# Reshaping a minibinder against a Bacillales oxidoreductase

Our target was a Bacillales pyruvate/ketoisovalerate oxidoreductase catalytic domain-containing protein: MKEIRFHGRGGQGAVMASELLVHALVREGNFGQSIPAYGFERRGAPLQAFVKLDSKPIRERVQVYEPDGIIVLDESLLAQIPVYEGIRDNSFAILNSRKPRGFEGAPAGLKMIATVDANRIALDIFNAPITNTIVLGAFSAATGLVSLESLKEAILGAFPKKIIDKNIQAVARGYEEVVVAEREEVLRKVK

We began with this 64-residue minibinder: MDVLEYYLTEEQKEFGRDQLENGKPSTVFFHAKTDEEGDEKILRFKLGDPEDQRILRELIRKPR

Folding the sequences together gives this model.
Amino acid sequence: MKEIRFHGRGGQGAVMASELLVHALVREGNFGQSIPAYGFERRGAPLQAFVKLDSKPIRERVQVYEPDGIIVLDESLLAQIPVYEGIRDNSFAILNSRKPRGFEGAPAGLKMIATVDANRIALDIFNAPITNTIVLGAFSAATGLVSLESLKEAILGAFPKKIIDKNIQAVARGYEEVVVAEREEVLRKVK
Amino acid sequence: MDVLEYYLTEEQKEFGRDQLENGKPSTVFFHAKTDEEGDEKILRFKLGDPEDQRILRELIRKPR
Repeated sequence: MKEIRFHGRGGQGAVMASELLVHALVREGNFGQSIPAYGFERRGAPLQAFVKLDSKPIRERVQVYEPDGIIVLDESLLAQIPVYEGIRDNSFAILNSRKPRGFEGAPAGLKMIATVDANRIALDIFNAPITNTIVLGAFSAATGLVSLESLKEAILGAFPKKIIDKNIQAVARGYEEVVVAEREEVLRKVK
Repeated sequence: MDVLEYYLTEEQKEFGRDQLENGKPSTVFFHAKTDEEGDEKILRFKLGDPEDQRILRELIRKPR
């Protein structure tokens, strides 16, 4: 089983993004669920959503959350909240950021950071800061946990006809433009 | 109505029963078919929604 934590602000579609991701994962033969964080969803406030996925049926458990990965939809959260709190060893991060991010200050268990300038891409496609599907495209390319095709199918099923084409462009752009950094071992480079 | 034409596998029914029993709000998805070679669809259920709970319980009860 894997757990993914979304970080966003109210009104940025973190819950929608988590549901799109689960739809795509289930299309590929997984079991999955989307869990909205408890609390008020007011515009601009930080909020969380969670995705659980497994090849086998998932059982509900009361436990401490230790995500295998995080997805950060809003760059400003990187300075405002502890986005890496509780991550597992061998974890990953998918970040909306104007510049590629390195591992300085990151937990040792974080092994991959993928960044995409989703704000720039969103302005190009939507003329608005709609970043959620762009960051999902980046997630697909960086992790391989879900295909771009399954994300496109989820978009077709979830969005009104008038915005489907732009969201298909958005997820593809996120997929194409993500920059991936992997933590190197101290003794020897992987390449 | 349209949703009730689909069938869940035994593993999907197991997952659905467990999620309904735990009672916590979540959204679950199922890749379901109308028969072995029939149409496929991803079914979505918000478990905080009583109508979605009712439909999911009905799908779990269906023989096959």

The target site had three parts: a helix face carrying E19, V22, H23, V26 and R27; a strand running from F31 to I35, with K52 nearby; and a loop from P57 to R61. The binder's first helix lay against the strand and loop, while its own strands covered the target helix.

Every structure and outcome here came from computation, so treat them as plausible predictions that no experiment has checked.

## Q19N, V28M, I42L and R44E

In the starting binder, Q19 hydrogen-bonded to target Q33, V28 grazed the target strand, I42 rested on the target helix, and R44 formed a salt bridge with target E19. This mutant was a far poorer predicted binder, with no reliable pose. Placing a negative charge opposite target E19 was one plausible cause.

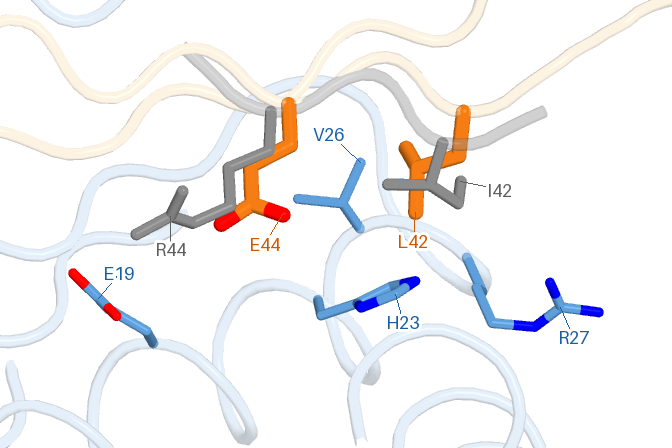
I42L and R44E near target E19, H23, V26 and R27, with old side chains gray, new ones orange and target residues blue. The close-ups each come from a single predicted structure, whose polar contacts are dashed; the discussion ignores those that don't recur across predictions.

## D18N, Q19M and H31L

Binder D18 hydrogen-bonded to the backbone of target E60, Q19 to target Q33, and H31 to the backbone of target R27. Predicted binding was essentially unchanged, so we kept the starting design. N18 bonded to target I58's backbone instead, and M19 packed against target Q33 and I58, perhaps offsetting L31's looser contact.

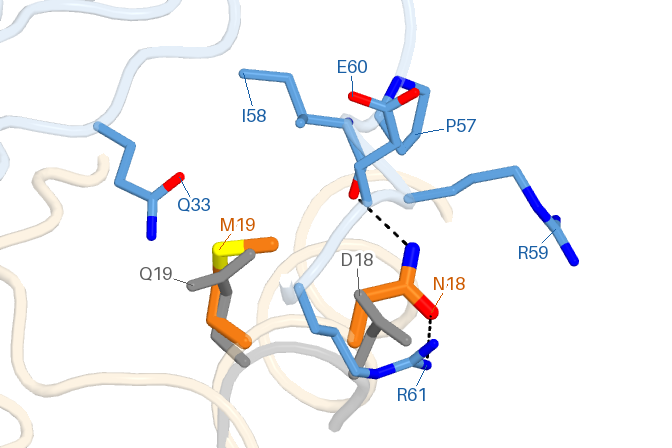
D18N and Q19M beside target Q33 and the P57–R61 loop.

## K24H, F29Y, F30H and I42V

Binder F29 lay across target E19, V22, H23 and V26, with I42 alongside; K24 and F30 made only glancing contact. The combination was computed to be strongly unfavorable, and no pose was dependable. An added hydroxyl and a shorter neighbor may have spoiled the fit over the target's valines.

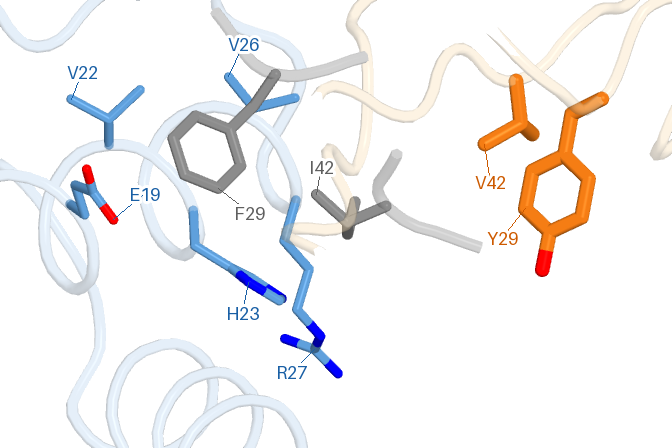
F29Y and I42V, overlaid on the earlier pose, by target V22, H23 and V26.

## K24I, H31L and E36K

Binder K24 brushed target E60, H31 sat on target V26 and R27, and E36 had no steady partner. This mutant was neither a better nor a poorer predicted binder, and we set it aside. I24 found target I35 and R61, but L31 again kept little contact.

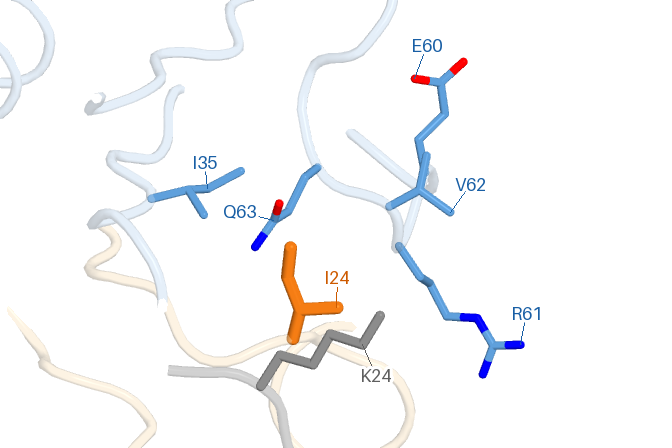
K24I near target I35, E60 and R61.

## F15H, D18N, K24I and I42M

Binder F15 packed against target F31 and I58, D18 and K24 met target E60, and I42 covered target H23, V26 and R27. The result was a better predicted binder, and all four mutations entered the best design so far.

H15 retained the ring packing and added hydrogen bonds to the backbones of target G32 and I58, something phenylalanine's side chain cannot do. N18 also bonded to target I58, I24 reached target I35, and M42 preserved the helix contacts. Binder E21 gained a salt bridge with target R61, while binder H31 let go of target R27. Pairing exposed backbone groups probably helped, though no single mutation could claim the gain.

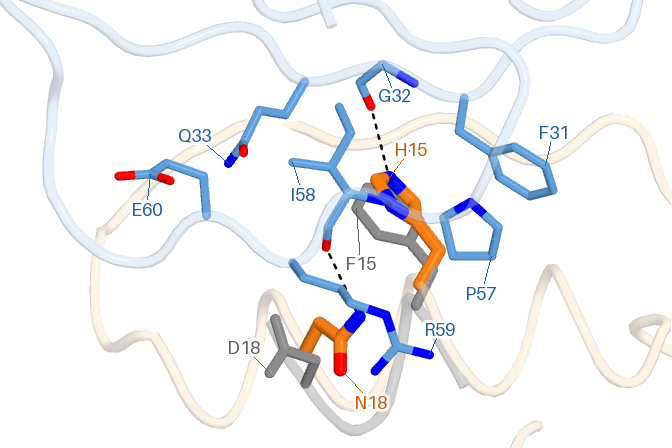
F15H and D18N near target F31, G32, P57 and I58.

## Q12K, H15N and R44M

Binder Q12 skimmed target F31, H15 linked the target's strand and loop, and R44 paired with target E19. These mutations were computed to be very unfavorable, leaving the pose uncertain. Losing both a ring and a salt bridge may have loosened two separate parts of the interface.

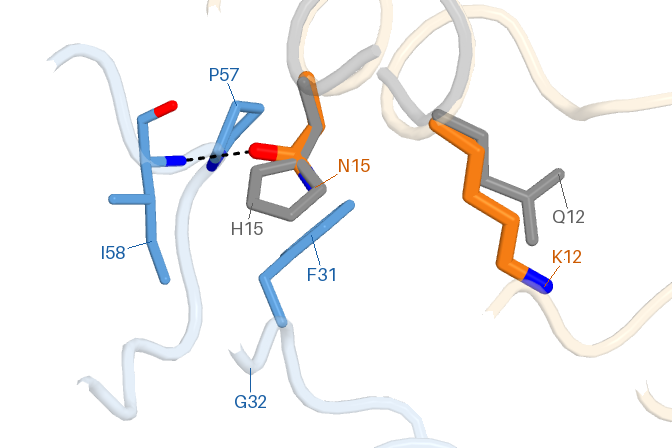
H15N and Q12K beside target F31, G32, P57 and I58.

## E14M, S26T, T27I and V28A

Binder E14 touched target P57, S26 and V28 met target Q33, and T27 hydrogen-bonded to target E19. We got a much poorer predicted binder. I27 kept the backbone pairing with target S34 but had no hydroxyl for target E19. T26 lost its bond to target Q33, and A28 fell out of contact, suggesting that backbone pairing needed side-chain support.

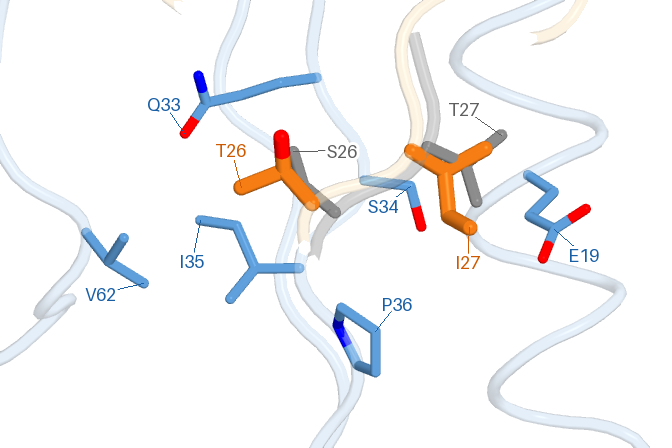
T27I and S26T near target E19, Q33, S34 and I35.

## E11S, H15K, E21W and V28H

Binder E11 and H15 both packed against target F31 and P57, E21 paired with target R61, and V28 leaned on target Q33. Together, the mutations were computed to be highly unfavorable and gave no trustworthy pose. Lysine likely made a poor substitute for a flat ring, and tryptophan could not preserve the salt bridge.

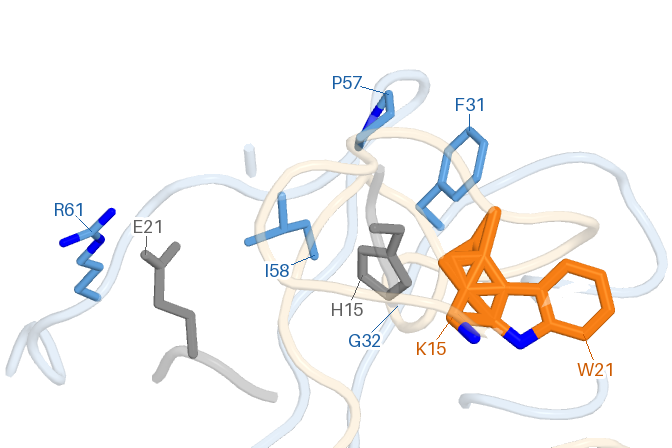
H15K and E21W, superimposed on the earlier pose, near target F31, I58 and R61.

## Q12N, E14D, T27V and F30Y

Binder Q12 and F30 scarcely reached the target, E14 lay on target P57, and T27 bonded to target E19. This too was a far poorer predicted binder, without a convincing pose. Valine has threonine's shape but lacks its hydroxyl, which cast suspicion on position 27 without isolating it.

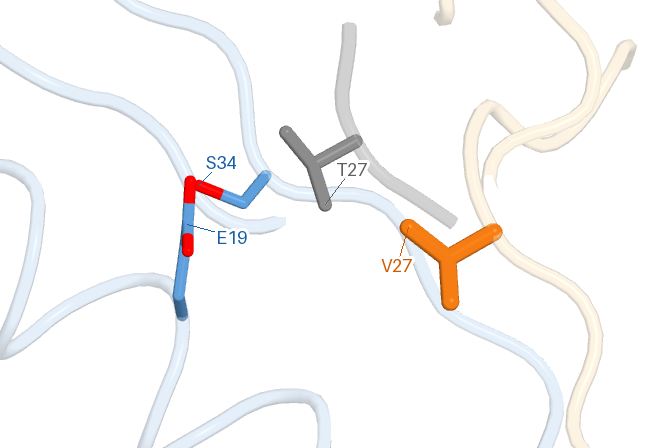
T27V, placed on the earlier pose, beside target E19 and S34.

## E11A, Q19M and N22E

Binder E11 covered target F31 and P57, Q19 hydrogen-bonded to target Q33 and I58, and N22 met target E60 and R61. The set was computed to be favorable, and this mutant became the best design so far.

A11 still touched target F31, and M19 traded hydrogen bonds for packing on the same partners. E22 bonded to target Q33, formed a salt bridge with target K52 and packed against target R61. An acid plausibly suited these basic neighbors while freeing position 19 to be hydrophobic, but the contributions were not separated.

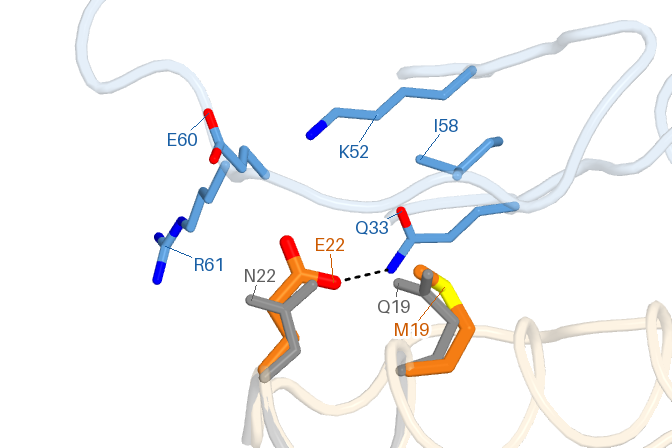
N22E and Q19M among target Q33, K52, I58 and R61.

## L8F, H15F, E22M and E40P

Binder H15 bonded to the target backbone and E22 to target Q33 and K52; L8 and E40 had no lasting contacts. The computed effect was roughly neutral, and we carried nothing forward. F15 and M22 kept their packing but lost the polar bonds. The contacts did not explain this tolerance, which cautioned against treating those bonds as essential.

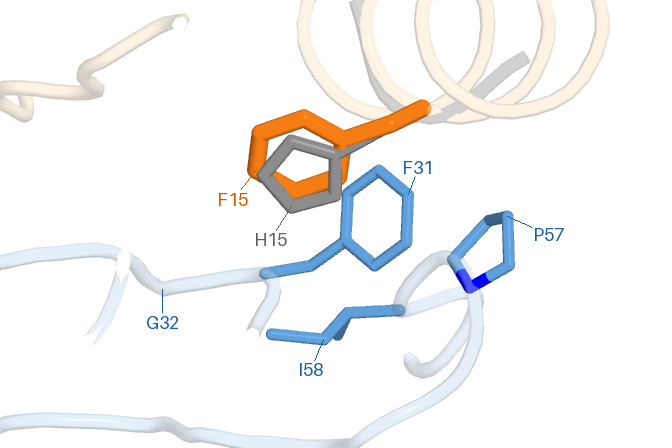
H15F beside target F31, G32, P57 and I58.

## D2N, D39E and E40P

None of these binder residues touched the target consistently. Predicted binding stayed about level, and the best design so far stood. The replacements also made no steady contact, probably explaining their small effect.

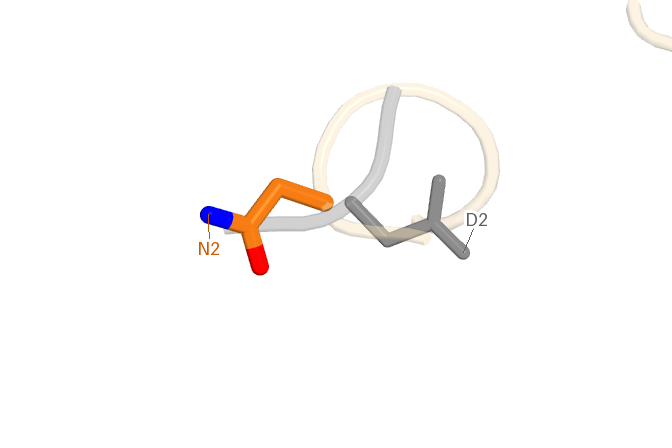
D2N, with no target residue close enough to draw.

## E14Q, S26N and T27K

Binder E14 now formed a salt bridge with target R59, while S26 and T27 hydrogen-bonded to target Q33 and E19, respectively. The mutant was a markedly poorer predicted binder. K27 did gain a salt bridge with target E19, but Q14 lost its own, N26 barely engaged, and binder E22 parted from target K52. One new charge pair apparently could not cover those losses.

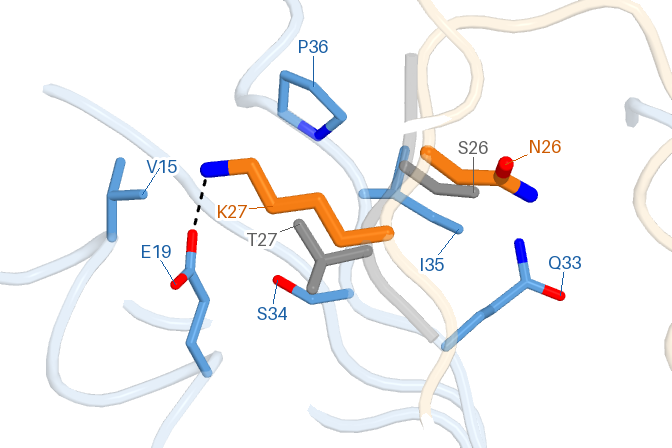
T27K and S26N near target E19, Q33, S34 and I35.

## E22P, F29V and R44L

Binder E22 paired with target K52, F29 spanned the target helix, and R44 held target E19. Replacing them was computed to be strongly unfavorable. P22 only brushed target R61 and may have distorted its own helix, V29 covered less surface, and L44 lost contact. Binder K46 took over the salt bridge to target E19, evidently without rescuing the design.

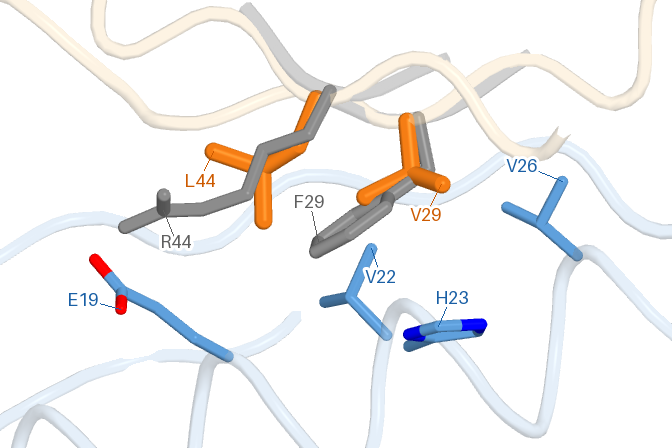
F29V and R44L facing target E19, V22, H23 and V26.

## A11L, F30T and R44K

Binder A11 touched target F31, F30 grazed target V26, and R44 bridged to target E19. A much poorer predicted binder emerged, with no credible pose. Lysine kept the charge, so arginine's reach and shape may have mattered, although either accompanying mutation could have been responsible.

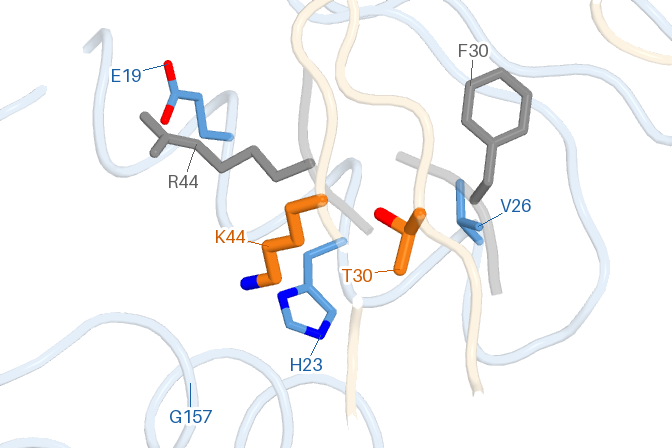
R44K and F30T, laid over the earlier pose, near target E19, H23 and V26.

## A11S, P25A and R44I

Binder A11 sat on target F31, P25 skimmed target P36, and R44 paired with target E19. These changes were computed to be very unfavorable. S11 and A25 kept similar contacts, whereas I44 had none, and binder K46 again stepped in. Losing the arginine seemed the likeliest cause, though removing proline could also have loosened the binder's loop.

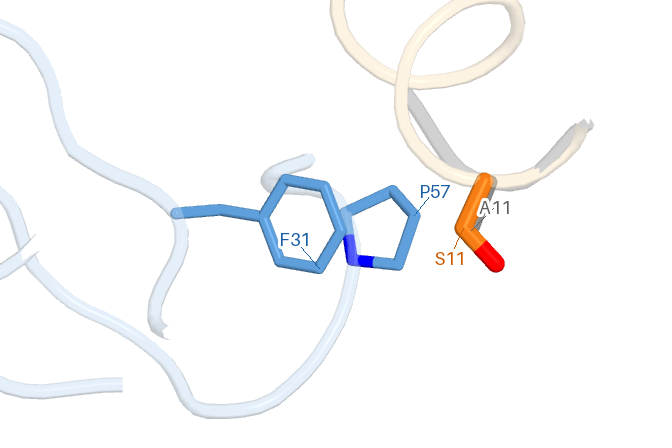
A11S beside target F31 and P57.

## N18K, E22R and F29H

Binder N18 contacted target I58 and R59, E22 met target K52 and R61, and F29 covered the target helix. This was a far poorer predicted binder whose pose remained unresolved. Two positive side chains facing a basic patch probably brought repulsion, and histidine offered the target's valines a more polar ring.

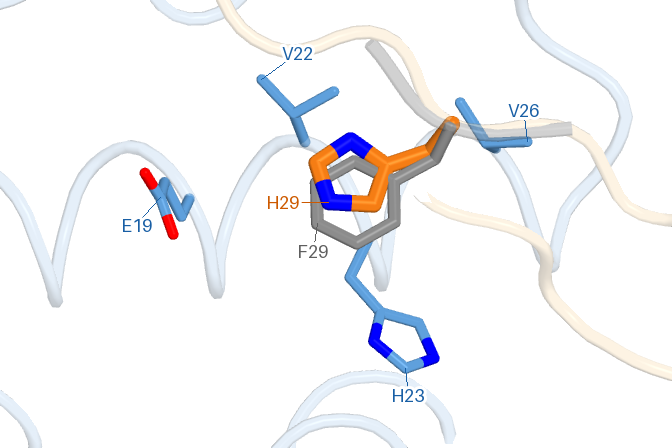
F29H, overlaid on the earlier pose, against target E19, V22, H23 and V26.

## What this target wanted

The best design overall carried E11A, F15H, D18N, Q19M, N22E, K24I and I42M. It was a far better predicted binder than the start, with a confidently modelled interface: MDVLEYYLTEAQKEHGRNMLEEGIPSTVFFHAKTDEEGDEKMLRFKLGDPEDQRILRELIRKPR

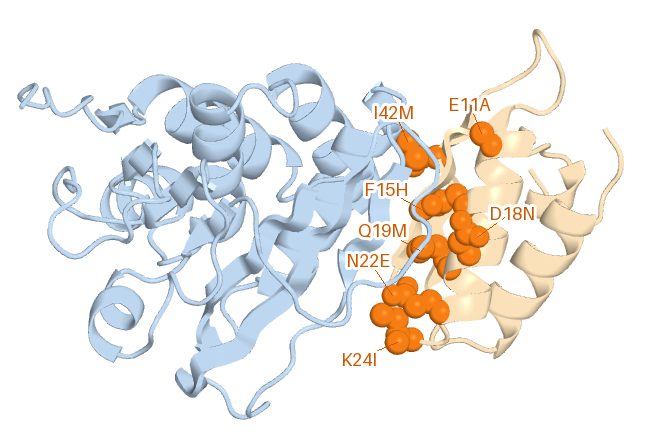
The final complex, with the target pale blue, the binder pale orange and changed side chains as orange spheres.

Along the binder's helix, the predictions favored a ring at 15, histidine or phenylalanine, against target F31 and I58. Beside it, N18 bonded to the target backbone and M19 supplied hydrophobic packing. Glutamates at 14 and 22 complemented target R59 and K52, although methionine was tolerated at 22.

In the middle, they favored I24 against target I35 and small hydroxyl side chains, S26 and T27, for target Q33 and E19. Binder V28 packed on target Q33, and the backbone at 27 paired with target S34. Over the target helix, they favored F29, methionine or isoleucine at 42, and R44 opposite target E19.

Every mutant that replaced binder S26, T27, V28, F29 or R44 was a far poorer predicted binder, though always with other mutations present. The predictions argued for preserving those residues, and for avoiding a ringless side chain at 15, proline at 22, or added positive charge facing target K52, R59 and R61.